Biochemist: The target is a DUF317 domain-containing protein from Micromonosporaceae.

Target sequence: MFGFLKKRRLPAGQRPDLAADERVLSWAGTTGDNVVVVTNLGLWLPGAGERLGWHEIHKATWSGRQLTLIAAHELPADDPGDYVVMQDLPPLVLPLPDPDRVPEHIRTRVNKSIGHTSHHPLEAGFGVRVVARRVSGVDGLRWTVRYDEGVDPAAPGVAEQTAALVSWARESIGTPATA

Starting antibody Fv: VH: EVQLQQSGPELVQPGASVKISCKTSGYTFEDYIMHWVKQSHGKSLEWIGGILAKSNYRSYKQSFKDKATLTVDKSSSTAYMELNSLTSEDSAVYYCATIRWSYWGQGTLVTVSA VL: DILLTQSPAILSVSPGERVSFSCRASQSVGDRLHWFQQRINGSPRLLIEYASRRASGIPSRFSGSGSGTDFTLTINSVESEDIADYYCQQRLNEPPTFGSGTKLEIK

Predicted starting complex, target first:
């Protein structure tokens, strides 16, 4: 009975190189004696040299046995605008036989990083999701978009419609002035 | 001084259309969403839709997509809402609001006679 | 659509009393909850934005609190000019929605 109440310790050889203001919230083992580490600043995946920011995780689901993550990365832009186009990475599936509070912490942190989300049809049957994300250590919101599968972001009509949608979204939700 | 002045009351027949104006002054008209709101007698407020003049982007509550049409005239800093195919259910006070809901027009009473 | 439920429907208080208005959202709206006052024959007036920030020109007797699903507007010493209907509004999800309102009466 008492063994189930004791906190597990993250093995020293598996501790990530944390930033000065970074602290571990929870961790869990996965396959191959690897670990997943949740911090206040993001998620450390097995073998990763860098932390995945909470704003870089589009979706996290927990099956009761497996964690499925869909991260996204920013597409490069020749002409930076008021928003960034995000592209989903392939799903990553991590079995957690003893998950501790990892799935709960991930869900809470990912949800907390979303300041706004909405999905919109575009002309010609396109769809786009507009998402405003909070980025740790950065003031304000980072405005991002994710297009439905099959949409070419570079098509002239797509870019113009997207810009109008993002202008609308930025004005409609606003950002509170500091008190 | 920011001001939103709406057109006067309308008494109309069922099936008619009405166009309500919201003339603005004292701010940069095209930078802010102009929202339109319905308030039926003794009831709460219901968002109809909004228009952002800068991009001419419009969004409507689903139930108003076939009822209301929002337009702007940037040169006169005036927003318009047209309501079509009026029924008694459309009798209400209609408001315009802008600058993130900080400024409201005085309201326009629309009465659809039976 | 996010439903906002306000309670009670009517508050009846004496001048100088402290009064609180409740607003409950059908799902979390974070801090995207705002409060309006509407006096008889008047337009709505923004009182509180982002749950707790007083709008420009609003007296300090008005305050807001809460996050997620449960929010409170408080007037710490009611004055006769505060006779009005009070509405909460969420702007997290489109369409923005308003609560059913609470009427403040002075005894």
């Amino acid at each position: 009975m008492f063994g189930f109440l004791k906190k597990r310790r993250l093995p020293a050889g598996q501790r990530p190189d944390l930033a000065a203001d970074e602290r571990v919230l929870s961790w869990a083992g996965t396959t191959g004696d690897n670990v997943v580490v949740v911090t206040n600043l993001g998620l450390w995946l097995p073998g990763a040299g860098e932390r995945l920011g909470w704003h870089e995780i589009h979706k996290a689901t927990w099956s009761g046995r497996q964690l499925t993550l869909i991260a996204a990365h920013e597409l490069p832009a020749d002409d930076p605008g008021d928003y960034v186009v995000m592209q989903d990475l392939p799903p990553l599936v991590l079995p957690l036989p003893d998950p501790d509070r990892v799935p709960e912490h991930i869900r809470t942190r990912v949800n907390k990083s979303i300041g706004h989300t909405s999905h919109h049809p575009l002309e010609a049957g396109f769809g786009v999701r507009v998402v405003a994300r909070r980025v740790s250590g950065v003031d304000g919101l980072r405005w991002t978009v994710r297009y439905d599968e099959g949409v070419d972001p570079a098509a002239p009509g797509v870019a113009e419609q997207t810009a109008a949608l993002v202008s609308w979204a930025r004005e409609s939700i606003g950002t509170p002035a500091t008190a | 001084e920011v001001q939103l002045q709406q057109s006067g009351p309308e008494l109309v027949q069922p099936g008619a259309s009405v166009k309500i104006s919201c003339k603005t002054s004292g701010y940069t008209f095209e930078d802010y969403i102009m929202h339109w709101v319905k308030q039926s007698h003794g009831k709460s407020l219901e968002w109809i839709g909004g228009i952002l003049a800068k991009s001419n982007y419009r969004s409507y509550k689903q139930s108003f997509k076939d009822k209301a049409t929002l337009t702007v005239d940037k040169s006169s800093s005036t927003a318009y809402m047209e309501l079509n195919s009026l029924t008694s259910e459309d009798s209400a006070v209609y408001y315009c609001a802008t600058i993130r809901w900080s400024y409201w027009g005085q309201g326009t009473l629309v009465t659809v006679s039976a | 659509d996010i439903l906002l439920t306000q309670s009670p429907a009517i508050l009846s208080v004496s001048p100088g009393e402290r009064v609180s208005f409740s607003c409950r959202a059908s799902q979390s709206v974070g801090d995207r909850l705002h409060w309006f006052q509407q006096r008889i024959n008047g337009s709505p007036r923004l009182l509180i934005e982002y749950a707790s920030r007083r709008a420009s020109g609003i007296p300090s007797r008005f305050s807001g609190s809460g996050s997620g699903t449960d929010f409170t507007l408080t007037i710490n010493s009611v004055e006769s000019e505060d006779i009005a209907d009070y509405y909460c509004q969420q702007r997290l999800n489109e369409p923005p929605t308003f609560g059913s309102g609470t009427k403040l009466e002075i005894k």

Structural biologist: All the structures and binding effects here come from computation rather than measurement.

Biochemist: Numbering each chain sequentially, the first candidate has VH Y32->L and VH L52->F. What happens?

Structural biologist: Y32, in CDR-H1, grazes target E171, while L52, in CDR-H2, rests against target S167 and W168. The pair is predicted to diminish binding sharply. No reliable pose emerges. Phenylalanine may crowd W168, but either mutation could be responsible.

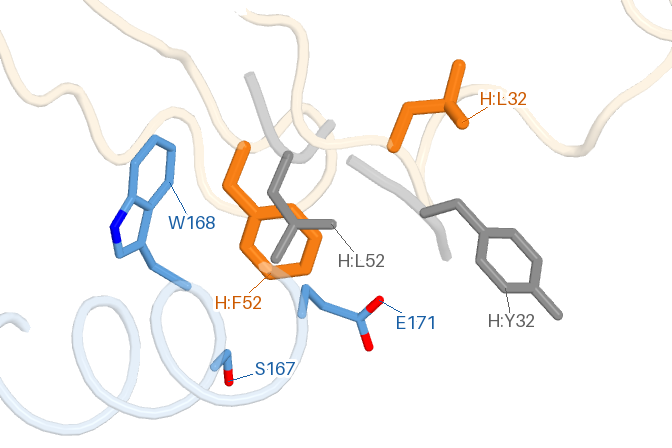
VH Y32->L and L52->F near target S167, W168 and E171, with old side chains gray, new ones orange and the target blue. In every panel, a dashed line is a polar contact in that particular model; the text follows the consensus of the predictions, so the two can differ.

Biochemist: What about VH S55->H and Y57->F with VL E94->P?

Structural biologist: In CDR-H2, S55 touches target A164, and Y57 lies against target L165 and W168. E94, in CDR-L3, hydrogen-bonds to W168. This candidate ranks lower, and its placement is uncertain. Proline cannot make glutamate's side-chain hydrogen bond, which may contribute.

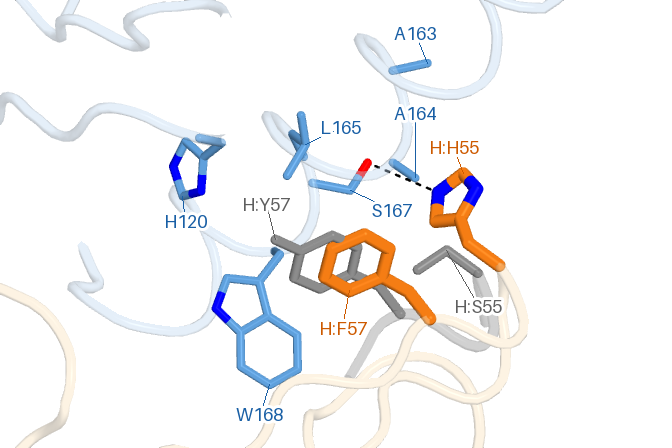
VH S55->H and Y57->F near target A164, L165 and W168.

Biochemist: And VH L52->N alone?

Structural biologist: This replaces the leucine against target S167 and W168. The result is a large predicted loss, with no dependable pose. Asparagine is similar in size but polar, so the tryptophan probably favors a hydrophobic neighbor.

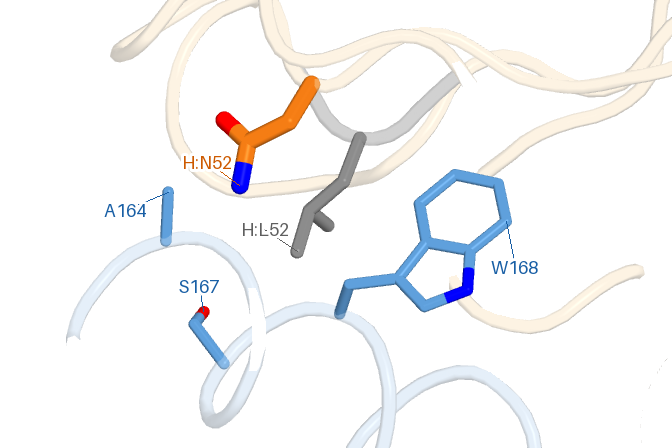
VH L52->N beside target A164, S167 and W168.

Biochemist: How does VL R91->I fare?

Structural biologist: The CDR-L3 arginine only brushes target S172 and I173. The mutation is predicted to boost binding and enters the incumbent, our best design so far. Isoleucine settles against I173, and VH R100 gains contact with target G174. A nonpolar side chain likely suits I173 better than a charge.

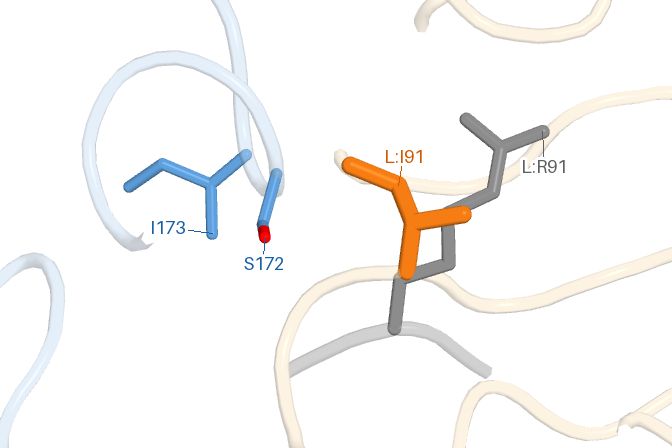
VL R91->I beside target S172 and I173.

Biochemist: What does VH R100->I do?

Structural biologist: R100, in CDR-H3, forms a salt bridge with target E171 and touches G174. Predicted binding is about unchanged, so the incumbent stays. Isoleucine hardly reaches either residue, which suggests the bridge adds little here, perhaps because water competes for the charges.

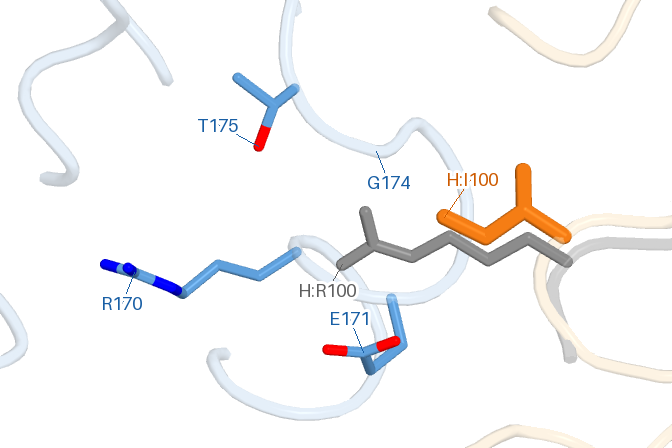
VH R100->I near target E171 and G174.

Biochemist: And VH I51->T?

Structural biologist: This CDR-H2 isoleucine has only marginal contact with target W168. The candidate ranks level with the incumbent and is set aside. Threonine is equally peripheral, and new contacts from VH W47 to W168 and VH Y57 to target A164 bring no evident benefit.

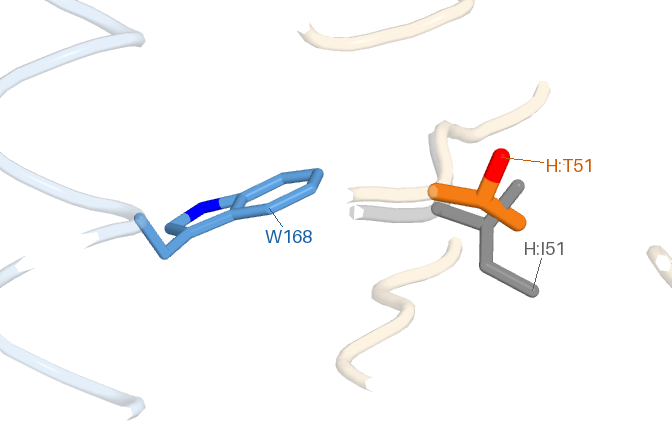
VH I51->T near target W168.

Biochemist: What comes of VH Y57->E?

Structural biologist: The tyrosine covers target L165 and W168. With glutamate, the candidate is expected to be a much weaker binder, and it cannot be placed with confidence. Trading an aromatic ring for a charge probably leaves this hydrophobic patch poorly covered.

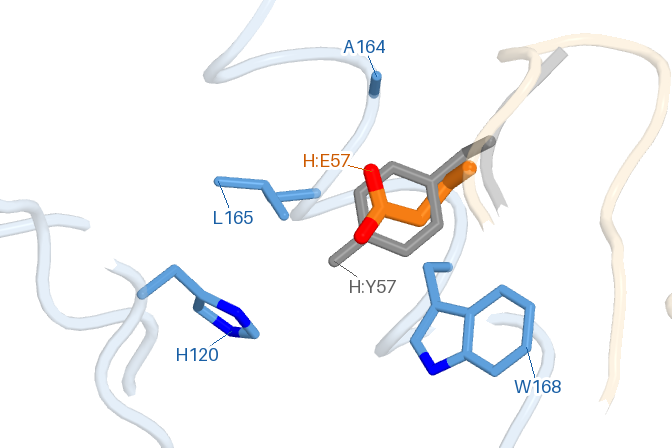
VH Y57->E near target L165 and W168.

Biochemist: Suppose we take VH S55->Y with VL G30->Q?

Structural biologist: S55 touches target A164, while G30, in CDR-L1, has no consistent contact. The predicted effect is positive, and both mutations are carried forward. Tyrosine spreads along the target helix over A163, A164 and S167. Glutamine touches target G115 and hydrogen-bonds to R134 and the I114 backbone. Both longer side chains reach fresh surface, so either could explain the gain.

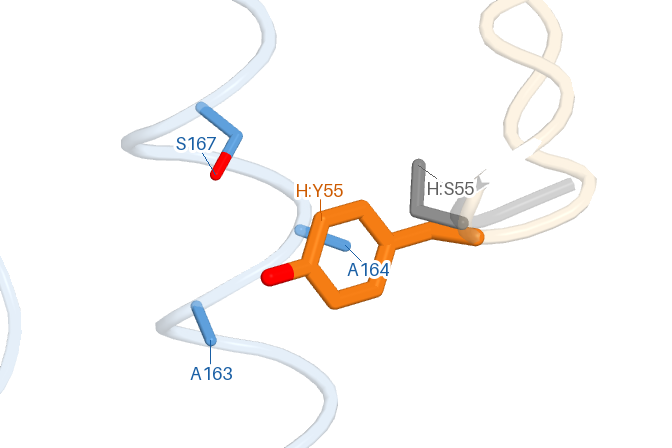
VH S55->Y beside target A163, A164 and S167.

Biochemist: How about VL R32->Y and I91->L?

Structural biologist: R32, in CDR-L1, hydrogen-bonds to the backbone of target I173 and G174 and touches I173 and P176. I91 also meets I173. There is no clear predicted change, and the incumbent stands. The new residues keep the nonpolar contacts, while a salt bridge from VL D31 to target R134 may offset the lost hydrogen bonds.

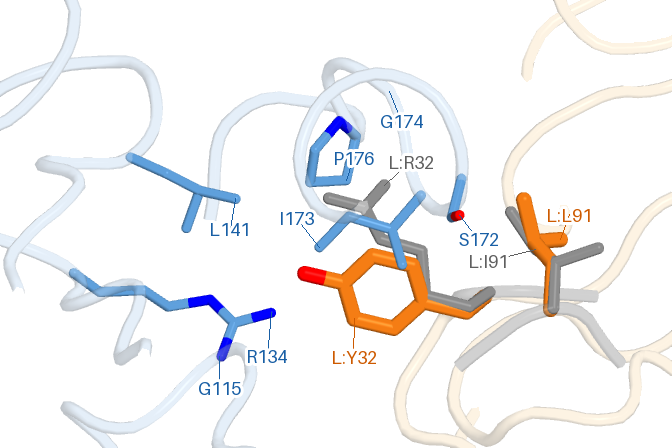
VL R32->Y and I91->L around target I173, G174 and P176.

Biochemist: What of VH Y55->I and Y57->F with VL L92->Y?

Structural biologist: Y55 spans target A163, A164 and S167, Y57 covers L165 and W168, and L92, in CDR-L3, skims G115, H116 and I173. This combination ranks far lower. Isoleucine retains only A164, and VH L52 loses target S167. Phenylalanine keeps its predecessor's partners and adds A164, Y92 stays peripheral, and VL R53 gains a hydrogen bond to the target A177 backbone. Thinner coverage of the helix is a plausible cause, though the missing hydroxyl at VH 57 could also matter.

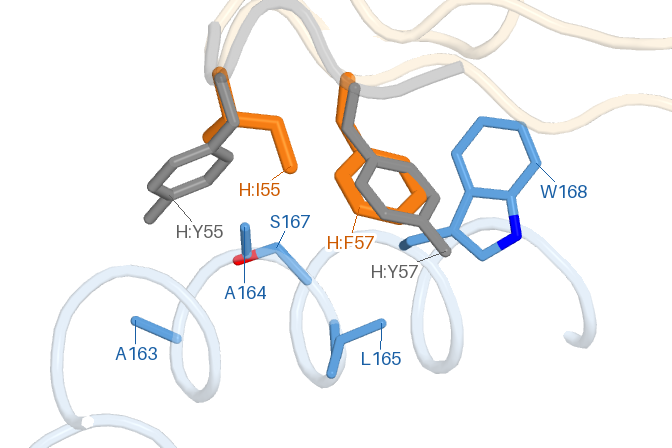
VH Y55->I and Y57->F along target A163, A164, L165, S167 and W168.

Biochemist: And VH Y55->H with VL R32->D and L92->I?

Structural biologist: Again Y55 lies along the target helix, R32 holds the target around I173, and L92 makes glancing contact. The predicted effect is neutral, so none is kept. Histidine touches target A163 and A164 and hydrogen-bonds to S167, so another ring seems workable. D32 and I92 make little contact, while VL R53 hydrogen-bonds to the target T175 backbone, possibly compensating.

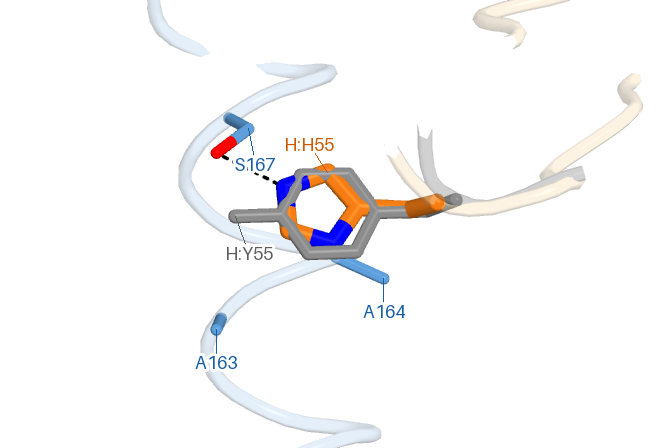
VH Y55->H beside target A163, A164 and S167.

Biochemist: What happens with VH D31->N plus VL Y50->T and L92->D?

Structural biologist: All sit at the fringe: D31, in CDR-H1, by target E171, Y50, in CDR-L2, by target I173, G174 and T175, and L92 as before. The candidate is expected to be a stronger binder and becomes the incumbent. Threonine fits against target T175, while N31 and D92 remain marginal. VH R100 also gains T175, VH W47 gains W168 and VH Y57 gains A164, though VL R32 loses its hydrogen bond to I173. The smaller threonine may let the target approach, and asparagine removes a like charge near E171, but neither is tested alone.

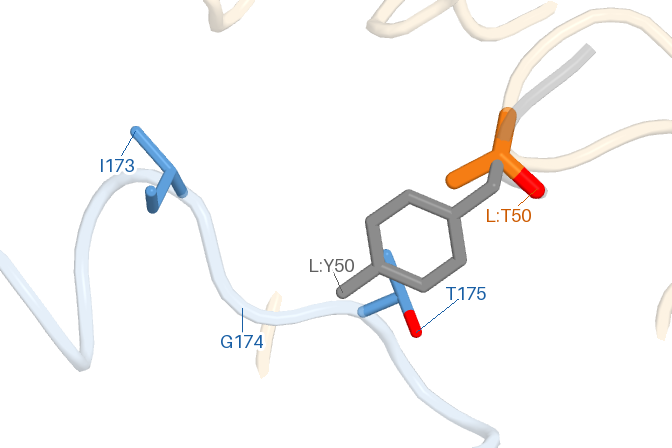
VL Y50->T near target I173, G174 and T175.

Biochemist: How do VH Y57->E and S59->K fare with VL E49->T?

Structural biologist: Y57 now covers target A164, L165 and W168, and S59, in CDR-H2, touches W168. E49, a framework residue, hydrogen-bonds to target T175 and the A177 backbone and contacts P176 and A177. The predicted effect is strongly negative. The pose shifts, leaving E57 and K59 with only W168, and T49 with only P176. VH W47 loses W168, and VH R100 loses its T175 contact and T178 backbone bond. Y57->E is the likeliest cause, given its earlier showing alone.

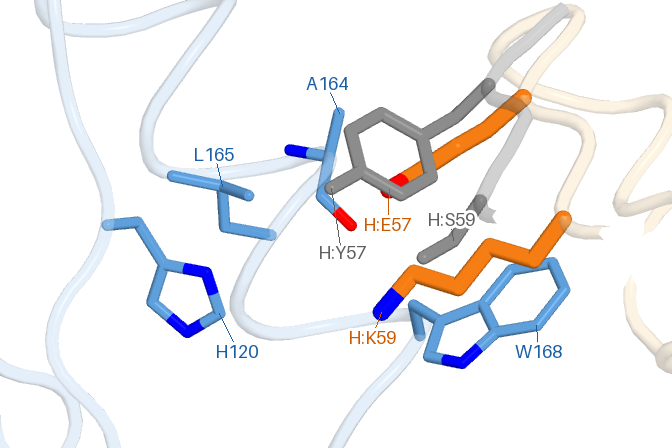
VH Y57->E and S59->K near target A164, L165 and W168.

Biochemist: What about VL E94->R?

Structural biologist: The glutamate hydrogen-bonds to target W168. Reversing its charge is predicted to diminish binding greatly, and no trustworthy pose results. Tryptophan's ring NH is a donor, and arginine offers no side-chain acceptor for it. That probably matters, as may the extra bulk.

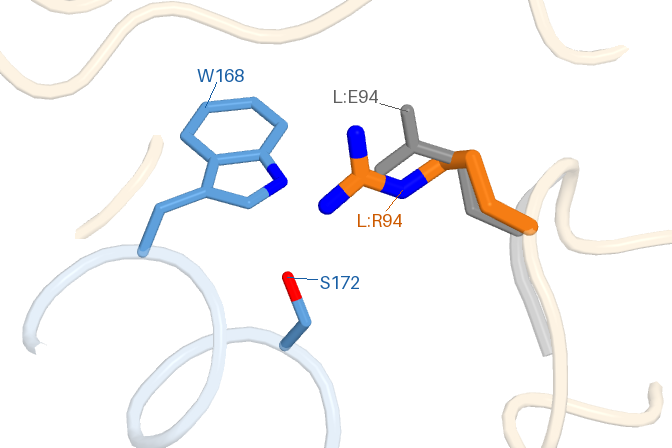
VL E94->R, overlaid on the incumbent's pose, near target W168 and S172.

Biochemist: And VH I33->L and R100->E with VL E49->S?

Structural biologist: I33, in CDR-H1, sits against target W168 and E171. R100 bridges to E171 and now runs along target G174, T175, P176 and A179, hydrogen-bonding to T175 and T178. E49 holds target T175 through A177. A large predicted loss follows, with the pose unresolved. Glutamate at VH 100 could repel E171, unlike the neutral isoleucine tolerated earlier, but the mutations' effects cannot be separated.

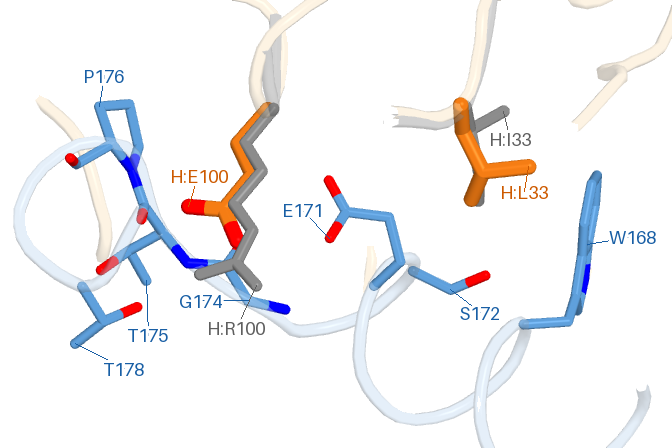
VH I33->L and R100->E, overlaid on the incumbent's pose, near target W168, E171 and T175.

Biochemist: What does VL E49->F do?

Structural biologist: It replaces the glutamate that hydrogen-bonds to target T175 and A177. The candidate ranks about the same, leaving the incumbent in place. Phenylalanine lies across target T175 through T178, and VL S56 gains target A179, while VH R100 loses its hold on T178 and A179. Broader nonpolar contact seems to balance the lost hydrogen bonds.

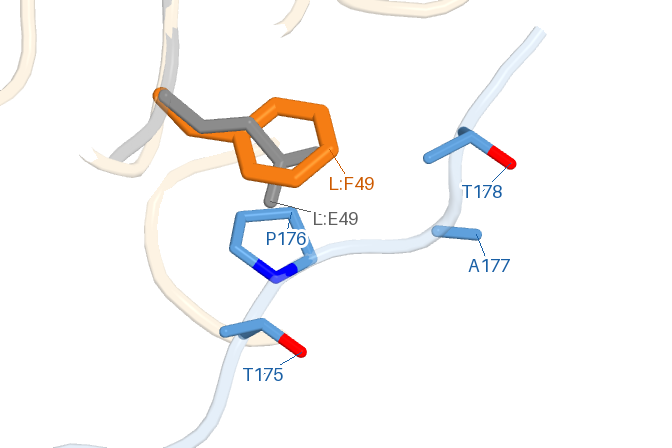
VL E49->F beside target T175, P176, A177 and T178.

Biochemist: Which design is best overall?

Structural biologist: The incumbent, carrying VH D31->N and S55->Y with VL G30->Q, Y50->T, R91->I and L92->D. It ranks far higher than the start, with a confidently predicted interface.

Final design: VH: EVQLQQSGPELVQPGASVKISCKTSGYTFENYIMHWVKQSHGKSLEWIGGILAKYNYRSYKQSFKDKATLTVDKSSSTAYMELNSLTSEDSAVYYCATIRWSYWGQGTLVTVSA VL: DILLTQSPAILSVSPGERVSFSCRASQSVQDRLHWFQQRINGSPRLLIETASRRASGIPSRFSGSGSGTDFTLTINSVESEDIADYYCQQIDNEPPTFGSGTKLEIK

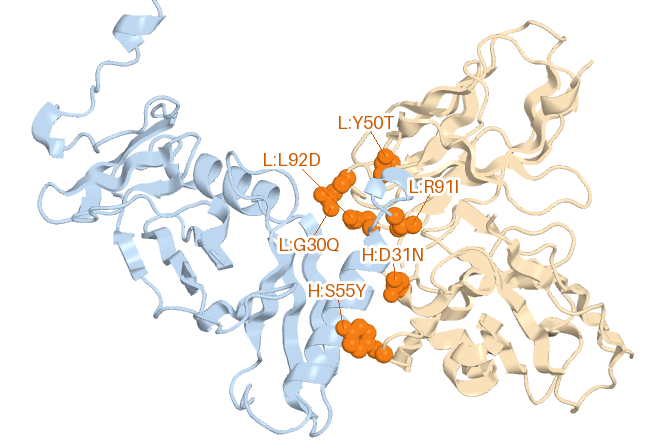
The whole final complex, with the target pale blue, the binder pale orange and the changed side chains as orange spheres.

Biochemist: So what does this target want from a binder?

Structural biologist: The predictions favor enclosing target W168 and its helix with VH I33, W47, L52, Y57 and S59. The clearest preferences are hydrophobic leucine at VH 52, aromatic tyrosine at VH 57 and a hydrogen-bond acceptor at VL 94. They also favor an aliphatic residue at VL 91 against target I173.

At the edges, the evidence comes from combined mutations and supports a ring at VH 55, glutamine at VL 30 reaching target R134, and compact threonine at VL 50. VH R100 and VL E49 hold the target's end from T175 onward, though each tolerated a nonpolar replacement when tried alone, and VL 32 looks adaptable.

The predictions argue against asparagine at VH 52, glutamate at VH 57 and arginine at VL 94, and less certainly against a negative charge at VH 100, facing target E171.